The binder covered a largely helical surface of a bacteriocin immunity protein from Lactiplantibacillus, where two helical stretches and the loop between them presented a mix of hydrophobic and polar groups.

Target sequence: MCNVKSEVQGIIQDLYQELAPTAANQEIRAALLKAHQQLKQAPQLDHALIKRLTNDVTYNIFTKQLRLTPTENLLVSELLSVSHRLSA

Starting nanobody (VHH) sequence: ELQLVESGGGLVQAGGSLTVSCAASGFIRSPDWYGWSRQAPGKERELVAMIESGGFDIYADTVEGRFTISRDNAKNTLYLQMNSLKPEDTAMYYCVALVLVPNDENSSNGFYWGQGTQVTVSG

Modelled complex:
Amino acid sequence: MCNVKSEVQGIIQDLYQELAPTAANQEIRAALLKAHQQLKQAPQLDHALIKRLTNDVTYNIFTKQLRLTPTENLLVSELLSVSHRLSA
Amino acid sequence: ELQLVESGGGLVQAGGSLTVSCAASGFIRSPDWYGWSRQAPGKERELVAMIESGGFDIYADTVEGRFTISRDNAKNTLYLQMNSLKPEDTAMYYCVALVLVPNDENSSNGFYWGQGTQVTVSG
Repeated sequence: MCNVKSEVQGIIQDLYQELAPTAANQEIRAALLKAHQQLKQAPQLDHALIKRLTNDVTYNIFTKQLRLTPTENLLVSELLSVSHRLSA
Repeated sequence: ELQLVESGGGLVQAGGSLTVSCAASGFIRSPDWYGWSRQAPGKERELVAMIESGGFDIYADTVEGRFTISRDNAKNTLYLQMNSLKPEDTAMYYCVALVLVPNDENSSNGFYWGQGTQVTVSG
């Protein structure tokens, strides 16, 4: 099993690559890039960072009523799953 | 198929309280998120509260401290307790669910909406 930090980093990178660089996706893509850079610079996984990222992503999906592709949907679901595990 | 039916709306005095409910049926699996969205006439929809499957809740600034979202998993029911109501809370209140279902052929994320329940705050 990958450690949780490596798992999160993979999800963030894959989701960023899957989301087209459109205006609708801009805020989510910016949040993912910021989280990627912060995780890269930190030796320990910041649980609060993952929680904030998940909230930002979900907030944008709801408020903009985004229709995600199946691959994007899977990756967001995986991010939510990790966020839930870190909050336990 | 997932179906959402709201109830509990009505007319209430400013400063009062009201609980609206959302009955969810047709579950194959629990939604990843539920939320309450509202829309006043001539305005855009506003997501006021949402709760993820693990119980983490988020509120819009306009309702934080006054509204509480909760879920009763045994009854498949979502609630919104609204306290200290103001005339600007007047709106149609919609239950919404987000389903992030992998491997559903030709499917993206699913948003499911109820028909709404009217909340009117006078005074």

Residues were numbered sequentially along each chain, not by an antibody scheme. All structures and outcomes were computed predictions, and none was measured in a laboratory.

In the starting model, binder residues W33, L47, M50, V96, L98 and F111 surrounded target F62. In CDR3, L100 lay against target N73, V76, S77 and L80, while S108 and N109 hydrogen-bonded to the backbone of the target loop. Each candidate was made from, and compared with, the best design at that point, called the parent.

The first candidate carried L100I and S107G in CDR3; its predicted binding was greatly enhanced. I100 kept the contacts with target V76, S77 and L80 but left N73, and G107 grazed target R67, whereas the serine had had no stable partner. Binder W33, M50 and P102 gained contacts with target Y59, T63 and S77, respectively, and binder F56 left target N55. A β-branched side chain and a more flexible loop may have seated the binder better, although their effects were not separated. Both mutations were carried forward.

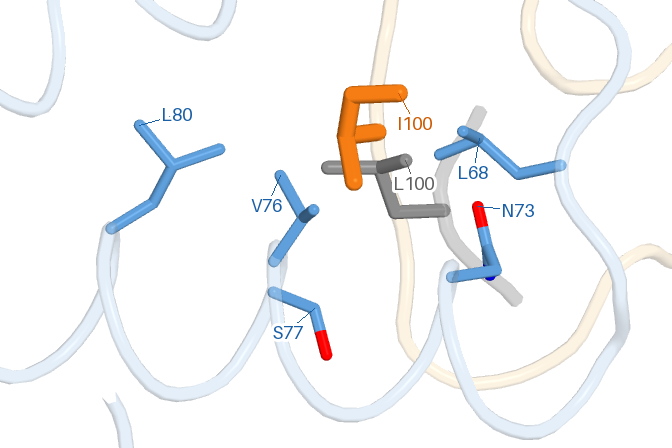
L100I beside target L68, N73, V76, S77 and L80, with the old side chain gray, the new one orange and target residues blue. Here and below, any dashes link polar atoms that lie close in one sampled model; the text follows the consensus of the predictions, so the two can differ.

Against the target, F56I with V101G made for a far better predicted binder. In CDR2, I56 lightly touched target N55, where the parent's phenylalanine made no lasting contact. Position 101 kept its backbone hydrogen bond to target N73. Binder G107 now also bonded to N73, I100 reached target I61, and S108 regained its bond to the target L68 backbone, while binder P102 and N109 lost some packing. Glycine permits backbone angles that valine disfavors, which may have helped CDR3 settle. The double mutant became the parent.

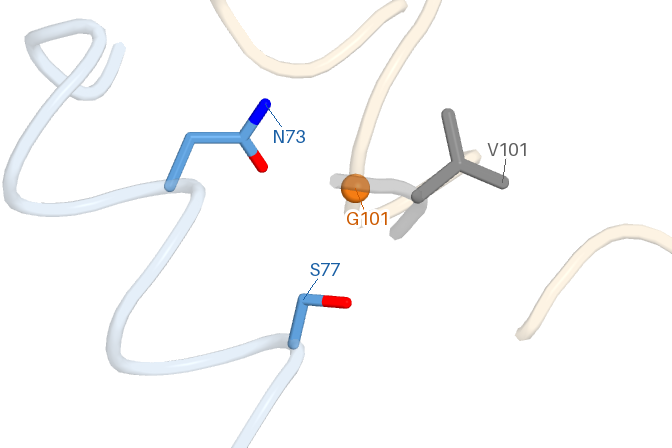
V101G with target N73 and S77.

Predicted affinity for F111N was essentially unaltered. This CDR3 ring had rested on target I61, F62 and Q65, whereas asparagine hydrogen-bonded to the target L66 backbone. Binder N109 and W113 added bonds to target R67 and Q65, respectively. The polar gains apparently offset the lost packing, and the parent was kept.

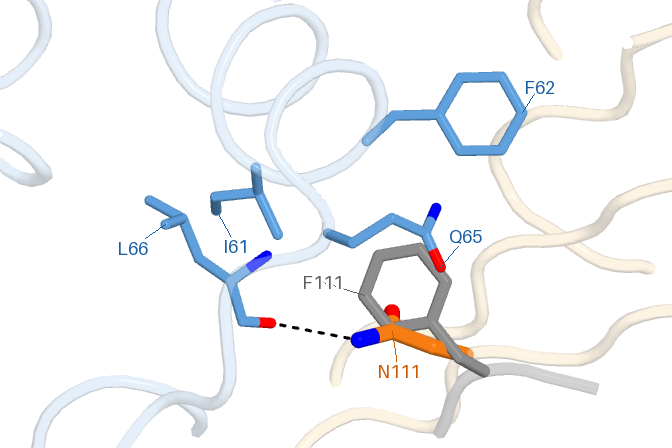
F111N with target I61, F62, Q65 and L66.

Introducing I100L and G101A sharply lowered predicted binding. In the parent, I100 contacted target I61, V76, S77 and L80, and the G101 backbone bonded to target N73. The mutant could not be placed reliably on the target, so no new contacts were available to explain the loss.

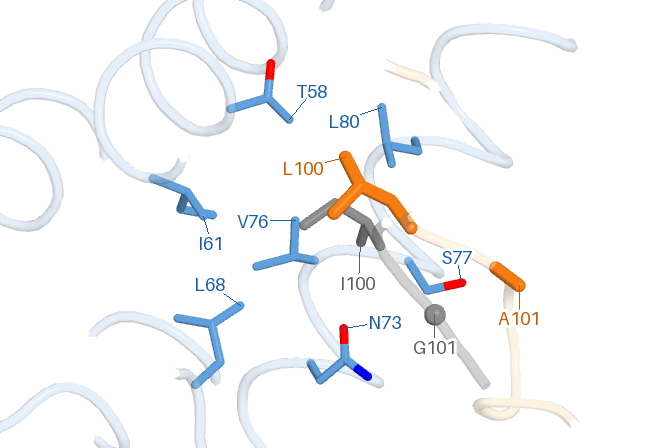
I100L and G101A laid onto the parent's pose, with target T58, I61, L68, N73, V76, S77 and L80.

Computed affinity following D32H and W33Y in CDR1 turned out lower. W33 had hydrogen-bonded to target T58 and lain against T58, Y59 and F62, but tyrosine kept only the packing with T58 and F62. H32 lost the aspartate's marginal contact with target L80, and binder I100 left target I61. The broad indole and its NH donor probably suited this helix better than a phenol, although D32H may have contributed.

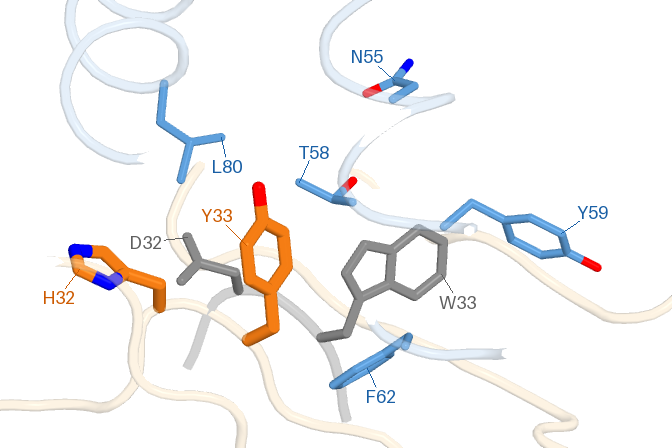
W33Y and D32H with target N55, T58, Y59, F62 and L80.

The next candidate combined Y34M in CDR1 with P102V in CDR3; modelled binding was diminished. Position 34 still grazed target F62, and position 102 still grazed target N73 but no longer S77. Binder G107 and S108 lost their backbone bonds to N73, while binder N103 gained a bond to it and W113 met target Q65. Proline restricts the backbone, so its removal may have loosened the CDR3 shape that supported the lost bonds.

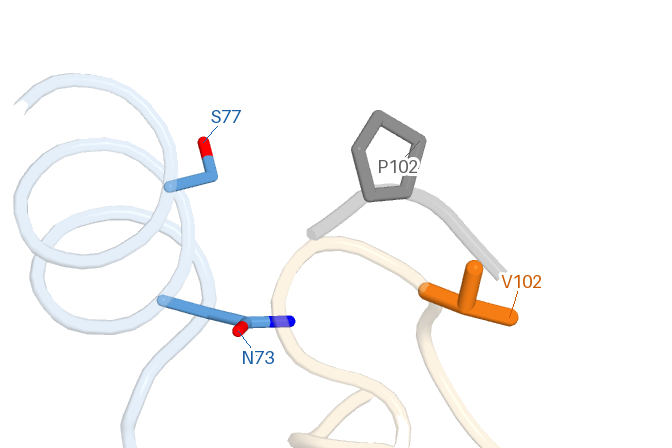
P102V with target N73 and S77.

G101Q alone made for a worse binder in the prediction. The glycine's backbone hydrogen bond to target N73 gave way to glancing contacts with N73 and S77, and binder S108 also lost its bond to N73. This suggested that backbone geometry mattered more at position 101 than anything a long polar side chain could add.

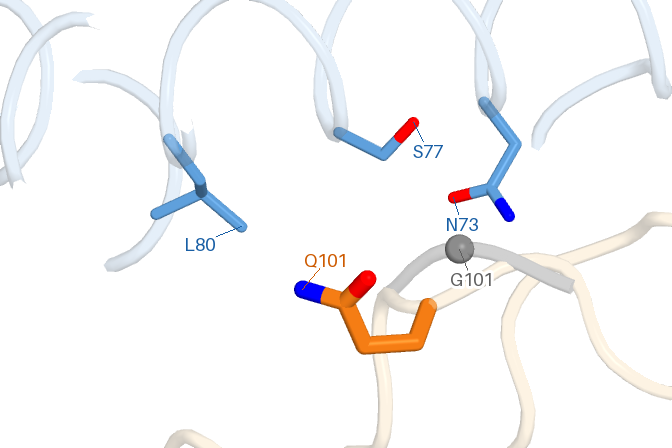
G101Q with target N73, S77 and L80.

Expected affinity for E52N in CDR2 was improved. Glutamate had only brushed target N55, whereas asparagine formed a hydrogen bond with it. The shorter, neutral amide can both donate and accept such bonds, and probably matched the target's amide better. The mutation was carried forward into a new parent.

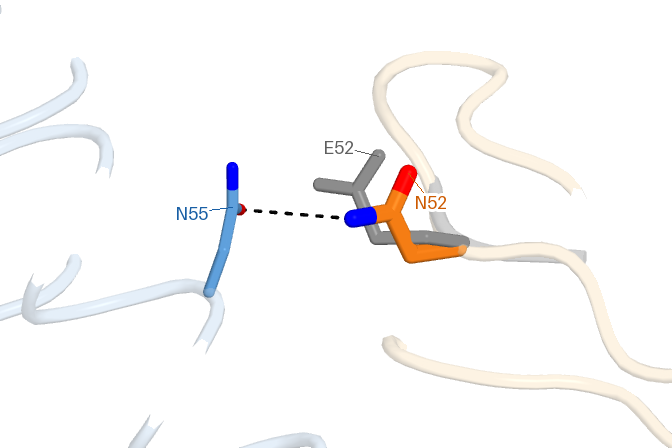
E52N with target N55.

Together, N106D and S108R in CDR3 kept predicted binding about steady. D106 replaced faint contacts with target R67 and P70 by a salt bridge to R67. R108 kept the serine's bond to the target L68 backbone, added one to the R67 backbone and spread over L68 and P70, but lacked the bond to target N73. It also brought a positive charge close to that of R67, so gains and costs may have cancelled. Neither mutation was retained.

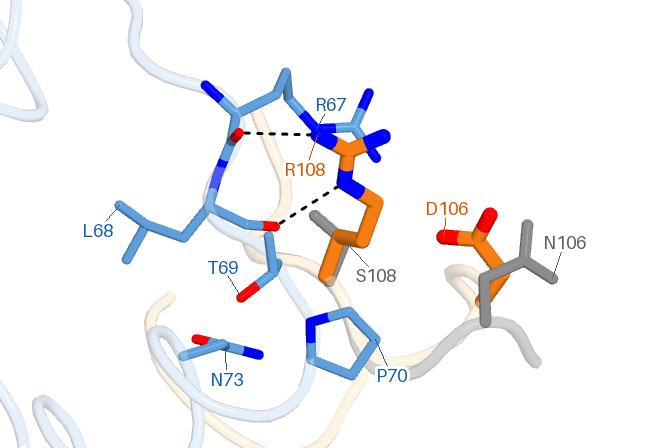
S108R and N106D with target R67, L68, T69, P70 and N73.

Modelled affinity following G54D and S108R turned out essentially unchanged. In CDR2, D54 formed a salt bridge with target K51, where glycine had had no regular partner. R108 again bonded to the target loop backbone near the like charge of R67, this time keeping the bond to target N73. Salt bridges often barely repay the cost of shedding water, which may explain the lack of benefit. The parent remained in place.

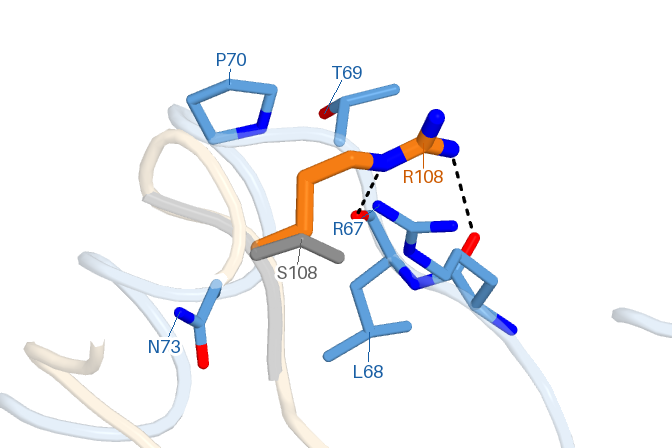
S108R with target R67, L68, T69, P70 and N73.

Another candidate carried P102S and D104W in CDR3; computed binding was diminished. Serine, like proline, only skimmed target N73, and neither residue at position 104 engaged the target consistently. However, binder G107 and S108 lost their bonds to N73, and S108 lost its bond to target L68, although binder N109 gained contact with target R67. The damage appeared to be indirect, through the shape of the loop.

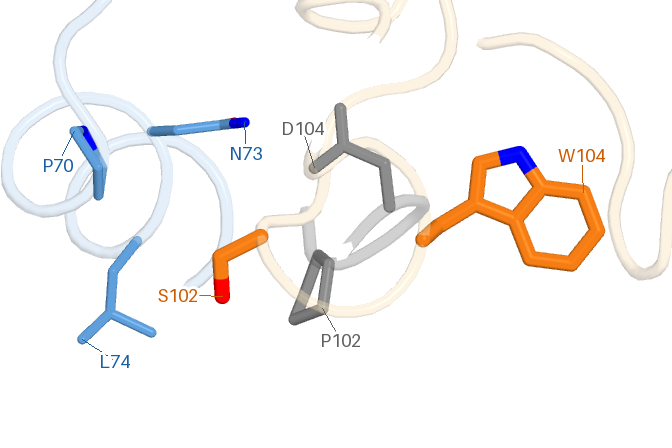
D104W and P102S with target P70, N73 and L74, the parent laid onto the new pose.

Against the target, P102Y with G107A made for a poorer predicted binder. Y102 stayed at the fringe of target N73, and A107 lost the glycine's backbone bond to it. Binder N109 again met target R67, but the bonds from S108 to target L68 and N73 disappeared, as did that from N52 to target N55. Proline and glycine have unusual backbone preferences, and replacing either could have reshaped CDR3.

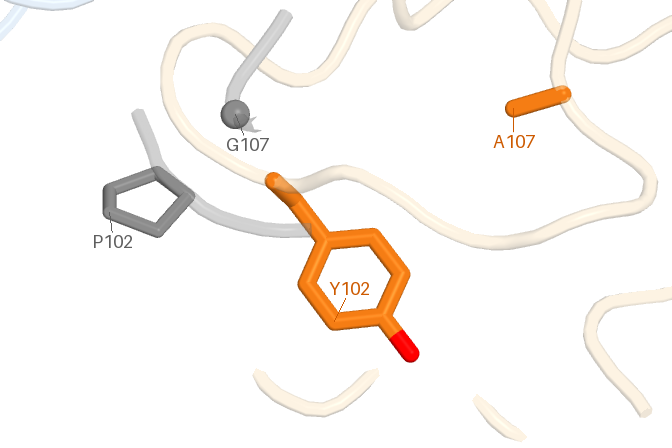
G107A and P102Y, with the parent laid onto the new pose and no target residue near enough to draw.

Predicted affinity for S108R alone was effectively unaltered. Relative to serine, arginine added a bond to the target R67 backbone and contact with P70, kept the L68 bond and lost the N73 bond. Repulsion from target R67 may again have offset the gains, and the mutation was not adopted. By comparison, N106D and G54D appeared to have added little in the earlier pairs.

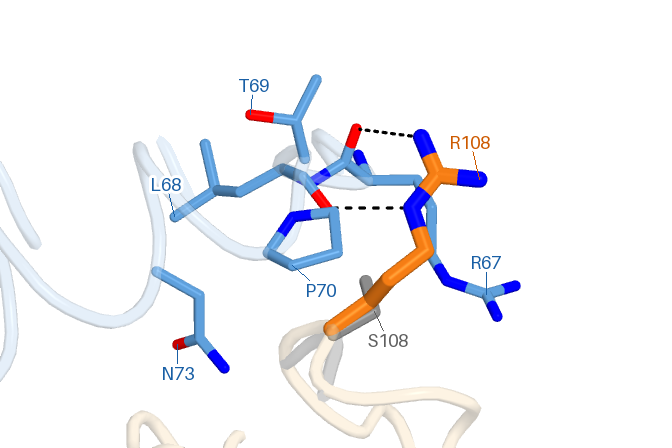
S108R with target R67, L68, T69, P70 and N73.

At the same position, S108D lowered modelled binding. Serine had touched target R67 and bonded to L68 and N73, whereas aspartate held no stable contact, and binder G107 also lost its N73 bond. A negative charge might have seemed suited to target R67. Unlike serine and arginine, however, aspartate has no side-chain hydrogen-bond donor, which the target's loop backbone may have required.

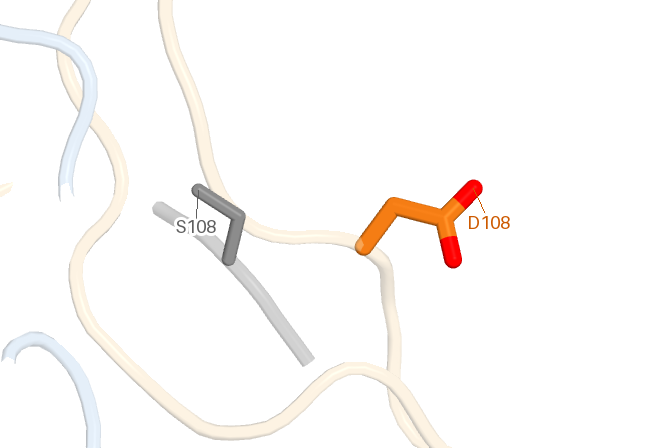
S108D, with the parent laid onto the new pose and no target residue near enough to draw.

Expected affinity following I56V and N106W turned out much lower. Position 56 moved from the edge of target N55 to lie against L80 and H84, and W106 lost the asparagine's light contacts with target R67 and P70. The bonds from binder G107 and S108 to target N73, and from S108 to L68, were also lost. The bulky tryptophan may have displaced CDR3, but this pair did not isolate its effect.

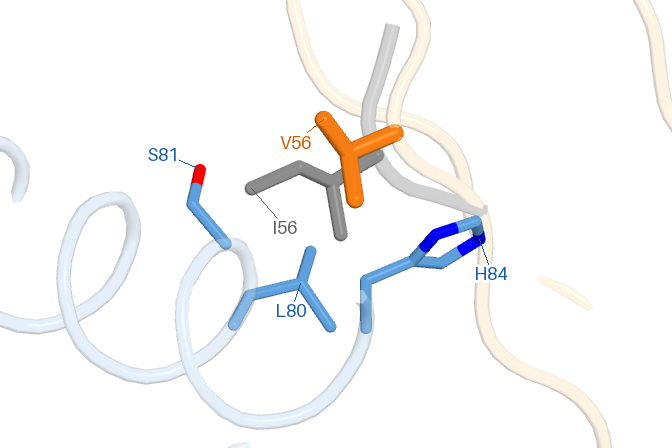
I56V with target L80, S81 and H84, the parent laid onto the new pose.

In the candidate bearing I100A and N106P, predicted binding was diminished. A100 contacted target L68 and N73 instead of I61, V76, S77 and L80, and P106 made no persistent contact. The binder shifted: W33 lost its bond to target T58 and its packing on Y59 and engaged N73 and V76, while M50 left target T63. Alanine was plausibly too small to hold the hydrophobic patch, though the new proline could also have bent the loop.

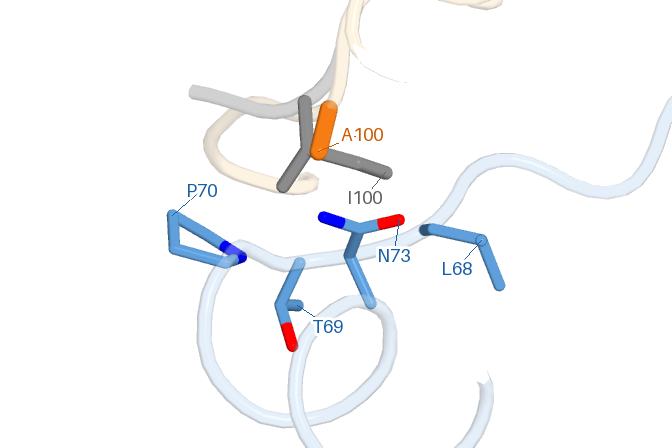
I100A with target L68, T69, P70 and N73, the parent laid onto the new pose.

N52F with I56L made for a far worse binder in the computation. Both CDR2 positions had faced target N55, N52 through a hydrogen bond and I56 through a slight contact. Phenylalanine could not supply that side-chain bond, but no dependable arrangement of the complex emerged, so the cause remained uncertain.

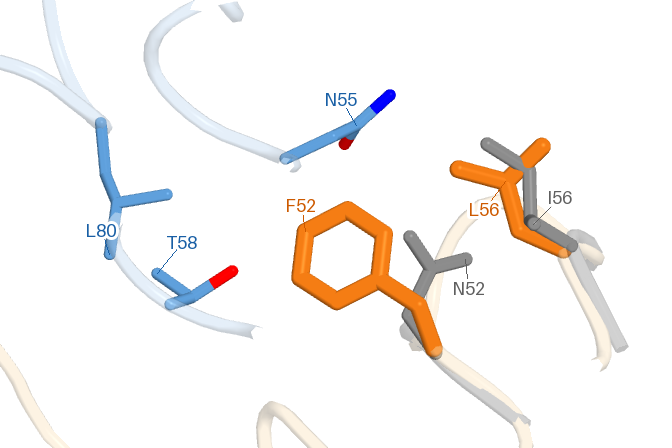
I56L and N52F laid onto the parent's pose, with target N55, T58 and L80.

Computed affinity for I56V with V96T was about the same as the parent's. V56 brushed target N55 as isoleucine had, and T96 in CDR3 kept the contact with target F62, presumably because threonine resembles valine in shape. Tolerance of I56V here pointed to N106W as the likelier cause of the large loss when those two were paired. The parent was retained.

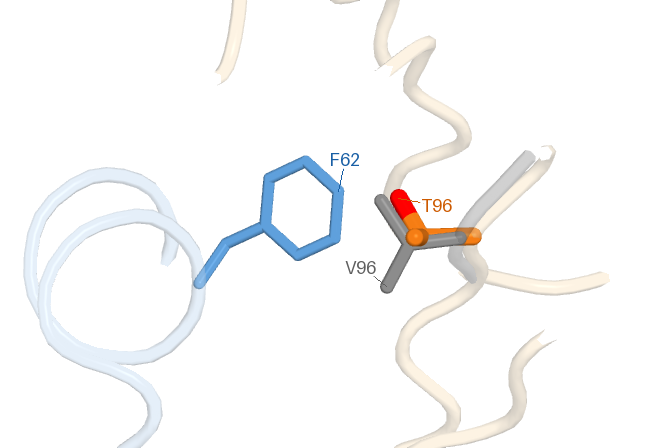
V96T with target F62.

Combining G35Y and G107V greatly lowered predicted binding. In CDR1, G35 had scarcely reached target F62, whereas tyrosine pressed against it. V107 lost the backbone bond to target N73, and the binder took up a different pose. The ring may have filled space needed by F62, and valine may have blocked a turn open to glycine; either could have moved the binder.

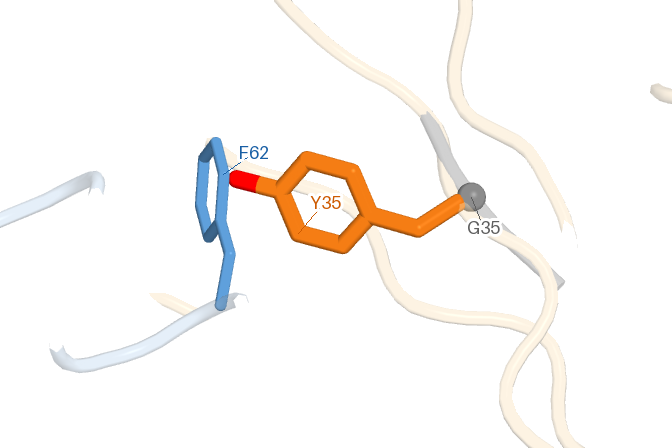
G35Y with target F62, the parent laid onto the new pose.

The best design overall was the E52N candidate, which also carried F56I, L100I, V101G and S107G. Its interface was modelled with confidence, and its predicted binding was far better than that of the starting nanobody.

Final sequence: ELQLVESGGGLVQAGGSLTVSCAASGFIRSPDWYGWSRQAPGKERELVAMINSGGIDIYADTVEGRFTISRDNAKNTLYLQMNSLKPEDTAMYYCVALVIGPNDENGSNGFYWGQGTQVTVSG

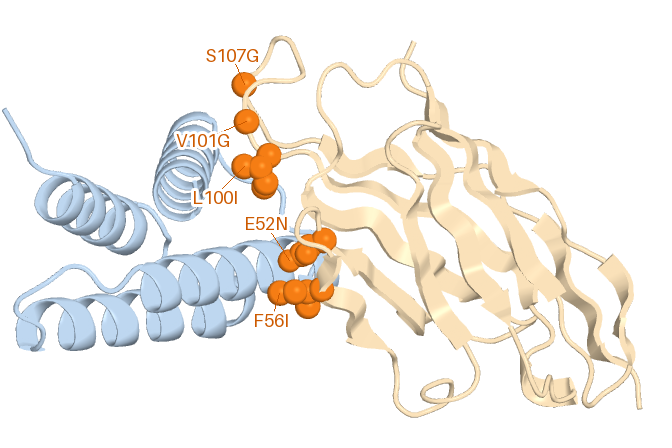
The whole final complex, with the target pale blue, the binder pale orange and side chains that differ from the start as orange spheres.

Overall, the predictions favored a hydrophobic enclosure for target F62 and its helical neighbors, built from binder W33, L47, M50, V96, L98 and F111, with the indole of W33 also bonding to target T58. Threonine at 96 and asparagine at 111 were tolerated without benefit. Isoleucine at binder position 100 suited the patch formed by target I61, V76, S77 and L80, and a short neutral amide at 52 suited target N55. In CDR3, the favored arrangement had glycine at 101 and 107, proline at 102 and hydrogen-bond donors at 108 and 109, which together supported bonds to target N73 and the backbone of target L66 and L68.

The predictions disfavored glutamine at binder position 101 and aspartate at 108. On the less direct evidence of paired mutations, they also disfavored replacing W33, P102 or G107, shrinking I100, and placing large aromatic residues at 35, 52, 104 or 106. Added salt bridges to target K51 or R67 brought no clear predicted gain.